Interviewer: The target is prefoldin subunit 6: MSLQAKLQTASAEFQKLQIDLARAVEARQKLDAQLSENELVKKEFAQLKPENAVFKLIGPVLVKQDQAEAKTNVETRLDFIRSEMSMSFPTQIKDIEGKQEKKKSELVQMQAALQQQAQQATGPSGP

The starting nanobody, numbered sequentially along its chain, is: EVQLVESGGGLVQPGGSLRLSCAASGFVSSIKVVGWFRQAPGQEREFVALIVRSSGQADYSDSARGRFTISRDNAKNTVYLQMNSLKPEDTGVYFCAAHVRDIFVTPASADYWGQGTQVTVSS

Co-folded model of the target and the binder:
Amino acid sequence: MSLQAKLQTASAEFQKLQIDLARAVEARQKLDAQLSENELVKKEFAQLKPENAVFKLIGPVLVKQDQAEAKTNVETRLDFIRSEMSMSFPTQIKDIEGKQEKKKSELVQMQAALQQQAQQATGPSGP
Amino acid sequence: EVQLVESGGGLVQPGGSLRLSCAASGFVSSIKVVGWFRQAPGQEREFVALIVRSSGQADYSDSARGRFTISRDNAKNTVYLQMNSLKPEDTGVYFCAAHVRDIFVTPASADYWGQGTQVTVSS
Repeated sequence: MSLQAKLQTASAEFQKLQIDLARAVEARQKLDAQLSENELVKKEFAQLKPENAVFKLIGPVLVKQDQAEAKTNVETRLDFIRSEMSMSFPTQIKDIEGKQEKKKSELVQMQAALQQQAQQATGPSGP
Repeated sequence: EVQLVESGGGLVQPGGSLRLSCAASGFVSSIKVVGWFRQAPGQEREFVALIVRSSGQADYSDSARGRFTISRDNAKNTVYLQMNSLKPEDTGVYFCAAHVRDIFVTPASADYWGQGTQVTVSS
């Protein structure tokens, strides 16, 4: 495989890693918003009175929830979100960033090699 | 941010009717559920009715069911409460509230509130 073909392949791979990272960061931001929302719900549930009603919107449908079940569901959802935020996303993002840095270094080296190859090809002519 | 402005309150005789309006402005696309709540003097806010903005599904308190109708006009970003067969115990300040979350506790957990409109039912 020629150096130019290797550079093109590496460049495409770097672009894919940029897309993958952006997607992972966006997914984390969405889950962080859900964490904040569910923490507010948990705080509100601590103040529940028997006459209060808990509702959940599932698509277009509003469903009245049992208070005890609703409290359990919020805790389960929070445990899941905290696990994703503390373990899964940092590991995923760190992995992608590491691959990006490695590929960036490869691109710089391939570009430098191409410049030297072009410089050698324009070397002096004999008489 | 969302702003809510209620209107349509007033003085009415028992058995009468009023129509309350709640006009929403600002980031109205975030609103998922709109509700009406009321507060009588010396009491906590009480749930009256809810409507899902996207589907028009409604739910009512026991005291409102059969007498009050909640509706919405998404083109005008406005929610209405038609109150019929009014009784003196319906007297209070009526608040419009918006929920932007999928899970909420009524009356405690609305994300935005209006200023309220007074409804007085007396002979």

Designer: All structures and outcomes here are computed by a structural model, so they are plausible but unverified.

Interviewer: In the binder's CDR2, Gln57 rests against target Leu62 and hydrogen-bonds to its backbone. True or false: changing glutamine 57 to serine strengthens binding.

Designer: False; predicted binding is essentially unchanged. Serine only grazes target Pro60, Val61 and Leu62, suggesting that glutamine's hydrogen bond is dispensable. The starting design remains the incumbent.

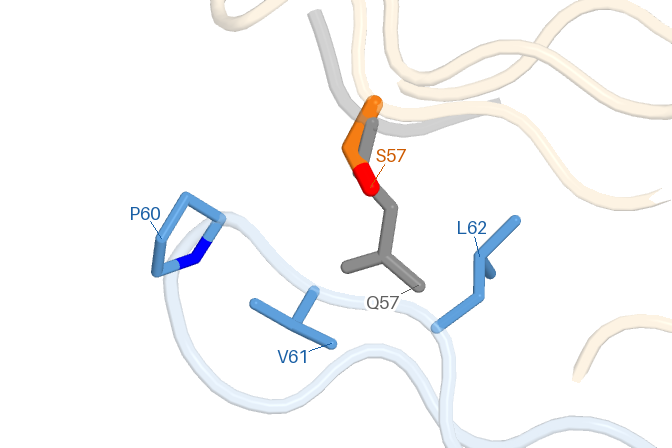
Glutamine 57 to serine beside target Pro60, Val61 and Leu62, with the old side chain gray, the new one orange and target residues blue. Dashes in these pictures mark polar contacts in a single prediction; the discussion ignores those that don't recur across predictions.

Interviewer: Binder Leu50 contacts target Phe55 and Leu62, while binder Asp59 skims Phe55. Is binding preserved, improved or reduced following leucine 50 to valine plus aspartate 59 to valine?

Designer: Preserved, the model predicts. Val50 keeps only Leu62, but Val59 meets both target residues, so these CDR2 substitutions may offset each other. Neither is kept.

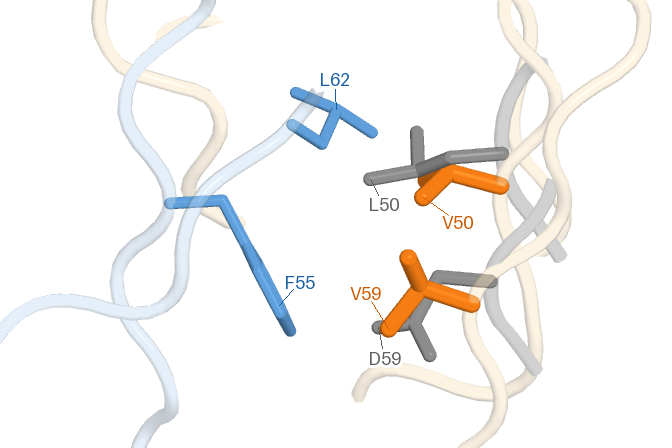
Leucine 50 to valine and aspartate 59 to valine, with target Phe55 and Leu62.

Interviewer: In CDR3, Arg101 forms a salt bridge with target Glu44. Were the binder to carry arginine 101 to tyrosine, how would it fare?

Designer: Likely worse than the incumbent. The mutant cannot be placed reliably, but losing the charge pair is a plausible cause.

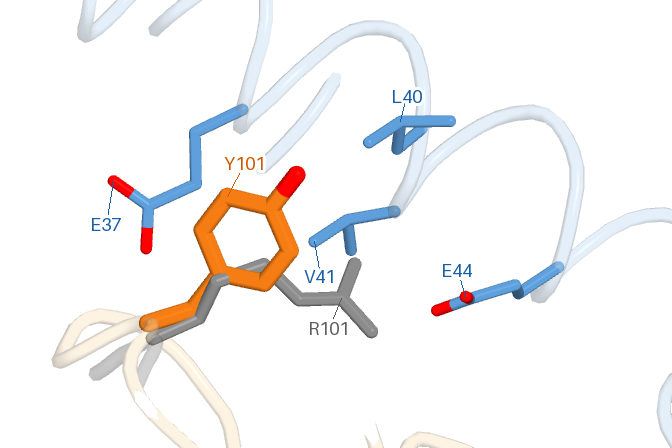
Arginine 101 to tyrosine, overlaid on the earlier pose, near target Glu37, Leu40, Val41 and Glu44.

Interviewer: Binder Asp102 shares a backbone hydrogen bond with target Leu57. Would aspartate 102 to serine be worth keeping?

Designer: Not especially; computed binding barely changes. The new contacts are uncertain, though a bond between backbones need not depend on the side chain.

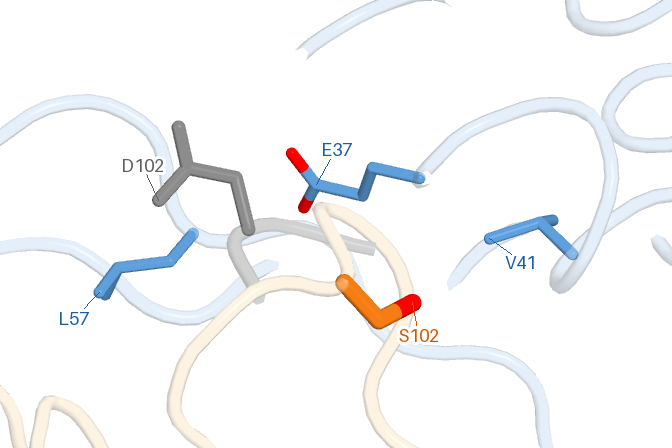
Aspartate 102 to serine, overlaid on the earlier pose, near target Glu37, Val41 and Leu57.

Interviewer: Returning to the salt bridge with target Glu44, does arginine 101 to methionine reduce the binder's hold?

Designer: Yes, the predicted hold is reduced, and no dependable pose emerges. Methionine is long and flexible but neutral, which again suggests that the charge matters.

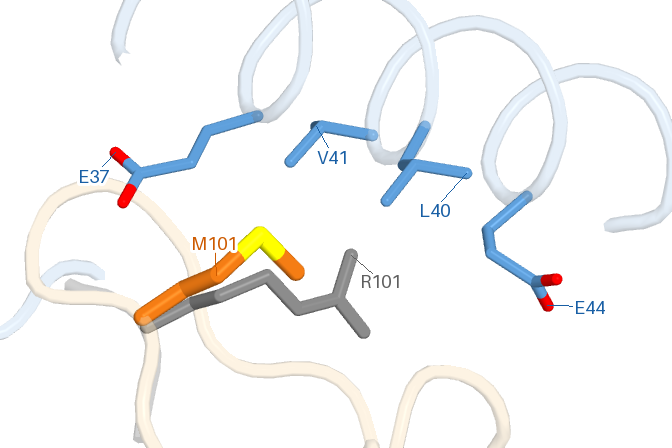
Arginine 101 to methionine, with target Glu37, Leu40, Val41 and Glu44.

Interviewer: True or false: with glutamine 57 to tyrosine, replacing a partner of target Leu62, the binder no longer binds as well as the incumbent.

Designer: True, it is expected to bind less well. Its placement is unclear, but since serine is tolerated, the ring may be too bulky.

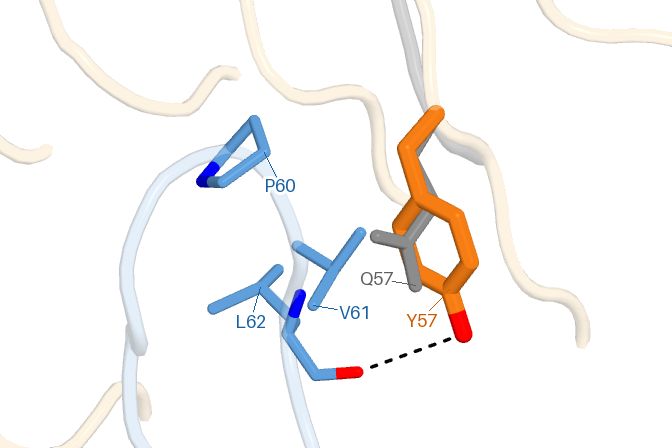
Glutamine 57 to tyrosine, with target Pro60, Val61 and Leu62.

Interviewer: True or false: aspartate 102 to asparagine, where the binder's backbone meets target Leu57, strengthens binding.

Designer: False; modelled binding stays about level, so the starting design stands. The geometry is unresolved, but both neutral replacements suggest that this negative charge contributes little.

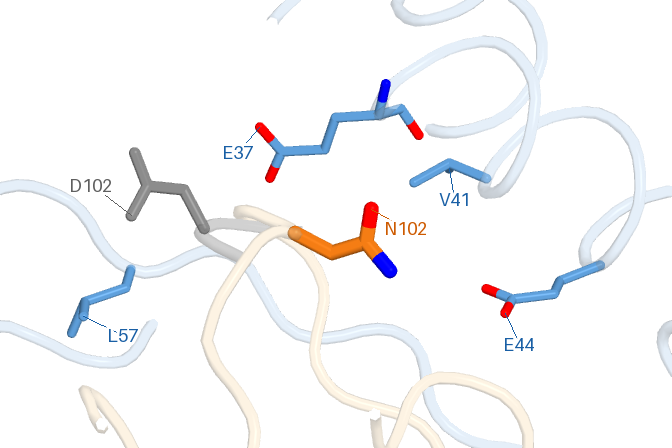
Aspartate 102 to asparagine, overlaid on the earlier pose, near target Glu37, Val41, Glu44 and Leu57.

Interviewer: Binder Ile103 leans on target Lys56. Is binding preserved, improved or reduced following isoleucine 103 to glycine?

Designer: Greatly improved in the prediction, and this mutant becomes the incumbent. The binder shifts, and Gly103 takes over from Asp102 the backbone bond to target Leu57. Binder Val33, Phe47 and Val52 gain contacts with target Leu57, Phe55 and Pro60, respectively. Removing a side chain that branches close to the backbone may let CDR3 settle differently along the target strand.

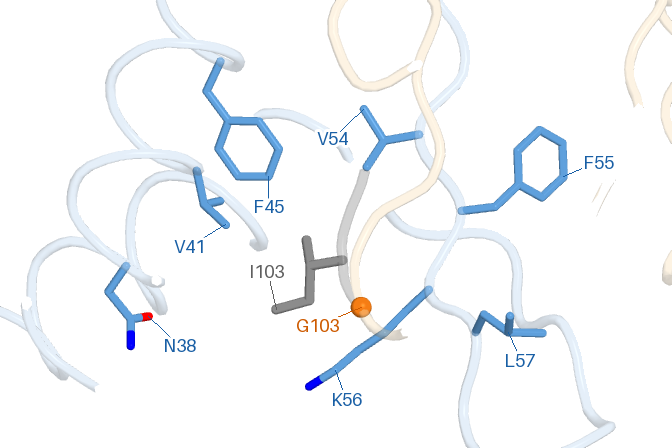
Isoleucine 103 to glycine, with target Asn38, Val41, Phe55, Lys56 and Leu57.

Interviewer: Binder Gln57 still bonds to target Leu62. Were this incumbent to carry glutamine 57 to leucine, how would it fare?

Designer: Likely on par, so glutamine stays. Leucine merely brushes target Pro60, Val61 and Leu62, another hint that the hydrogen bond is optional.

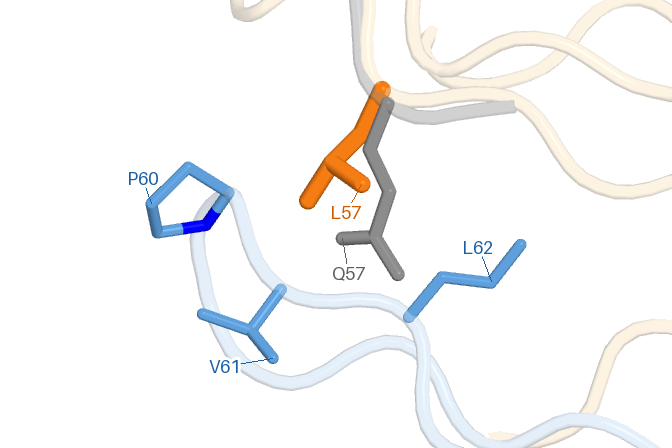
Glutamine 57 to leucine, with target Pro60, Val61 and Leu62.

Interviewer: Binder Val105 now touches target Leu62 and pairs backbones with target Phe55. Would valine 105 to tryptophan be worth adopting?

Designer: Not especially; predicted binding hardly moves. Tryptophan retains the backbone bond and trades contact with Leu62 for Phe55, apparently an even exchange.

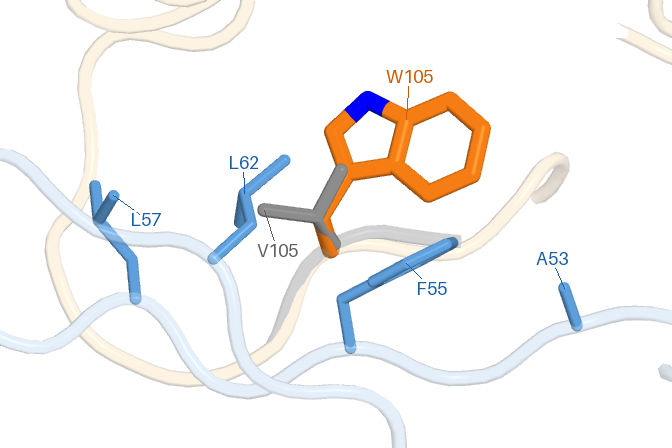
Valine 105 to tryptophan, with target Ala53, Phe55, Leu57 and Leu62.

Interviewer: Binder Thr106 sits against target Leu48 and Val54. Does threonine 106 to asparagine loosen the hold?

Designer: Yes, the computed hold is weaker. Asparagine makes only glancing contact with target Glu44, Leu48 and Ala53. Its polar amide probably suits the hydrophobic patch less well than threonine's methyl group.

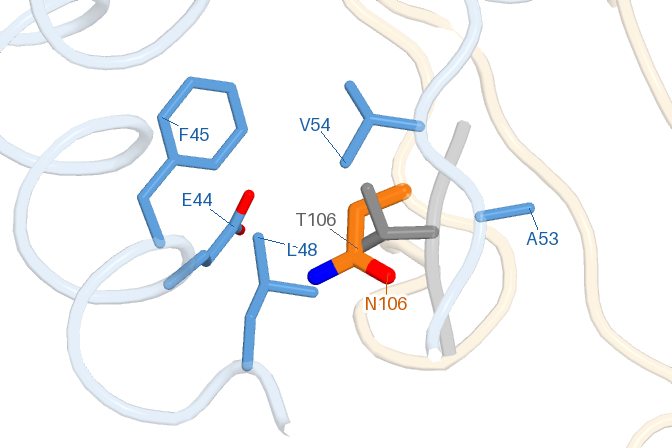
Threonine 106 to asparagine, with target Glu44, Leu48, Ala53 and Val54.

Interviewer: Binder Phe104 nestles among target Val41, Phe45, Val54, Lys56 and Ala70. True or false: with phenylalanine 104 to leucine, binding falls short of the incumbent's.

Designer: True, it is predicted to bind less well. Leucine retains only Phe45, and seems too small to fill this pocket between the target's helices and strand.

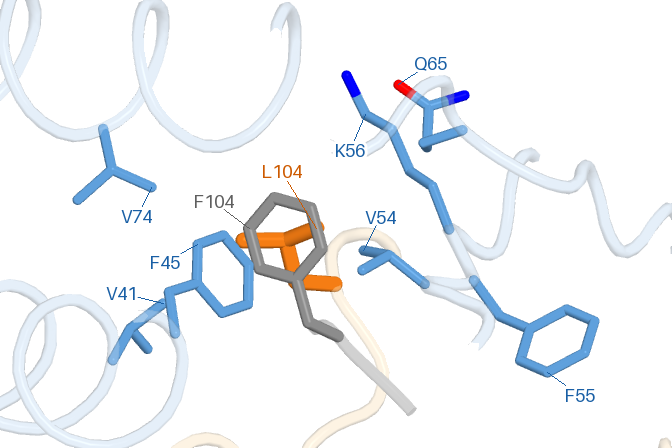
Phenylalanine 104 to leucine, with target Val41, Phe45, Val54 and Lys56.

Interviewer: True or false: phenylalanine 104 to glycine, in that same pocket, strengthens binding.

Designer: False; predicted binding gets far weaker. There is no trustworthy pose, but removing the side chain presumably leaves the pocket empty.

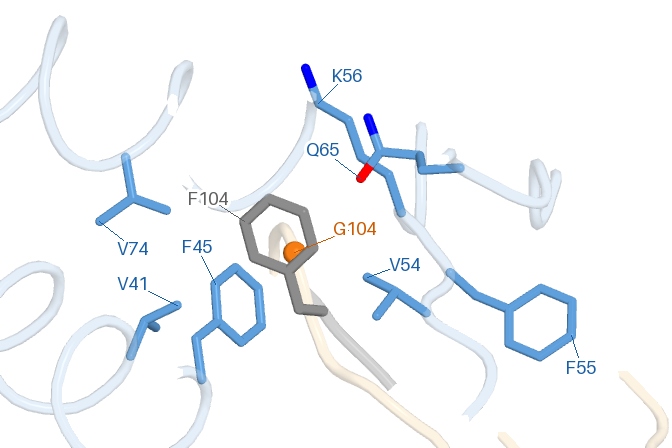
Phenylalanine 104 to glycine, with target Val41, Phe45, Val54 and Lys56.

Interviewer: Binder Pro107 touches target Asn52. Is binding preserved, improved or reduced following proline 107 to leucine?

Designer: Reduced, according to the model. Leucine contacts target Ala53 and Phe55 and bonds to Ala53's backbone, while binder Phe47, Thr106 and Ala108 each lose a contact. These mixed changes don't explain the decline; perhaps proline's rigidity supports the loop.

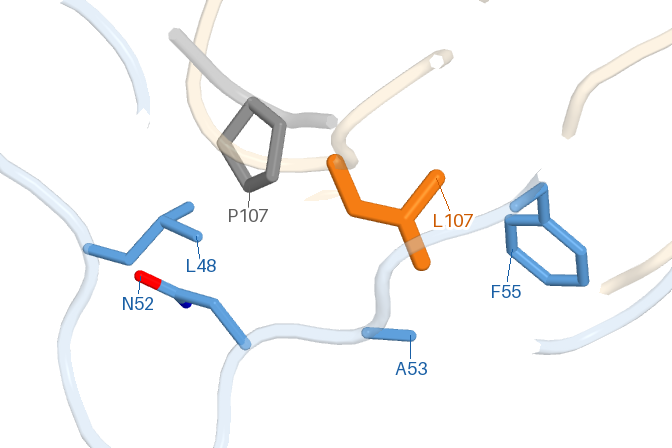
Proline 107 to leucine, with target Leu48, Asn52, Ala53 and Phe55.

Interviewer: Binder Val52 meets target Leu57, Pro60 and Leu62, and binder Arg101 still pairs with target Glu44. How would valine 52 to threonine plus arginine 101 to threonine fare?

Designer: Likely far worse than the incumbent, with no reliable placement. One substitution brings a hydroxyl to a hydrophobic surface and the other removes a charge, but their effects cannot be separated.

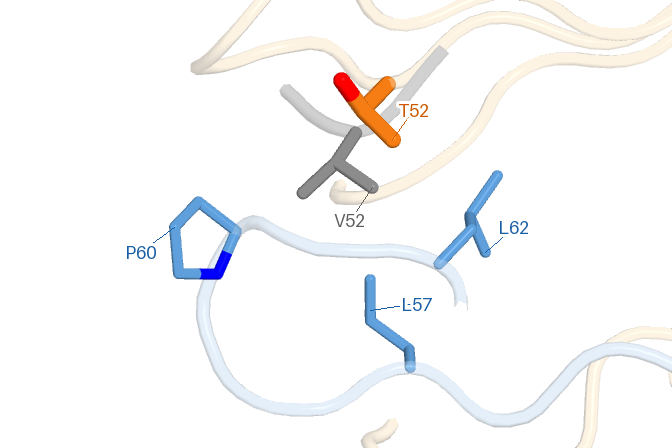
Valine 52 to threonine, with target Leu57, Pro60 and Leu62.

Interviewer: Back in the pocket around target Phe45 and Val54, would the binder's phenylalanine 104 to tyrosine be worth keeping?

Designer: Yes, predicted binding improves, making this the incumbent. Tyrosine keeps the ring's contacts and also reaches target Val74. Alongside leucine and glycine, this suggests that the pocket rewards fuller occupation.

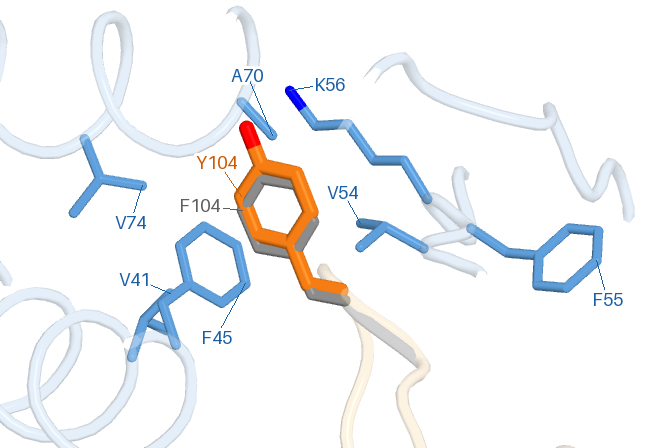
Phenylalanine 104 to tyrosine, with target Val41, Phe45, Val54, Lys56, Ala70 and Val74.

Interviewer: Binder Gly103 pairs backbones with target Leu57, while binder Asp111 has no lasting target contact. Does glycine 103 to tryptophan plus aspartate 111 to alanine reduce the hold?

Designer: No, the modelled hold becomes firmer, and both are kept. Trp103 preserves the backbone bond, hydrogen-bonds to target Asn38, and lies against it and target Lys56, Val74 and Arg77. The pose shifts, moving Arg101's salt bridge from target Glu44 to Glu37. Ala111 still has no steady partner, so tryptophan is the likelier contributor, though no mutant isolates it. Isoleucine's drawback at 103 may therefore be shape rather than size.

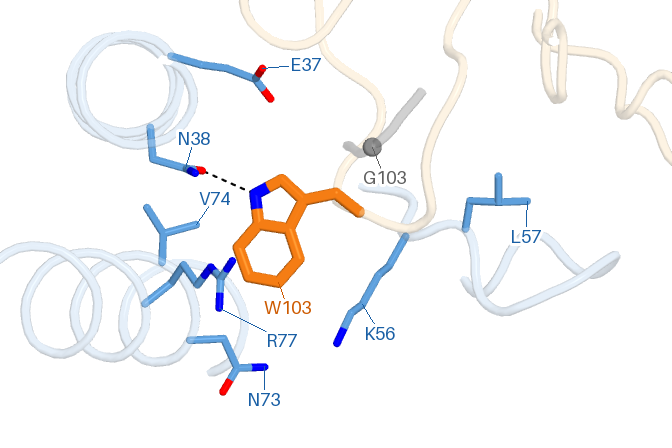
Glycine 103 to tryptophan, with target Glu37, Asn38, Lys56, Leu57, Val74 and Arg77.

Interviewer: Which design ranks highest overall?

Designer: The one carrying Trp103, Tyr104 and Ala111, predicted to bind far better than the start, with a confidently modelled interface: EVQLVESGGGLVQPGGSLRLSCAASGFVSSIKVVGWFRQAPGQEREFVALIVRSSGQADYSDSARGRFTISRDNAKNTVYLQMNSLKPEDTGVYFCAAHVRDWYVTPASAAYWGQGTQVTVSS

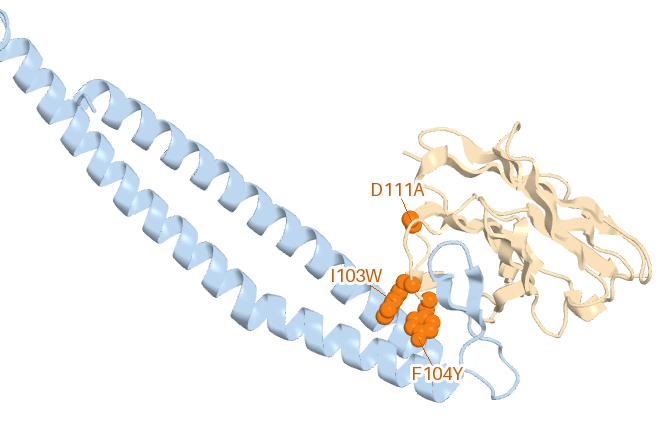
The final complex, with the target pale blue, the binder pale orange and side chains differing from the start as orange spheres.

Interviewer: What does this target want from a binder?

Designer: The predictions favor a CDR3 whose backbone, at 103 and 105, pairs with the target strand at Leu57 and Phe55. Binder position 104 needs an aromatic ring, preferably tyrosine, which in the final model also hydrogen-bonds to target Asn73. At 103, glycine outranks isoleucine, and tryptophan accompanied by Ala111 does better still. Arginine at 101 suits the target's acidic helix, while hydrophobic binder residues at 47, 50 and 52 cover target Phe55, Pro60 and Leu62.

On the binder, the predictions argue against neutral residues at 101, smaller ones at 104, tyrosine at 57, asparagine at 106 and leucine at 107. They allow more freedom in the side chains at 102 and 105.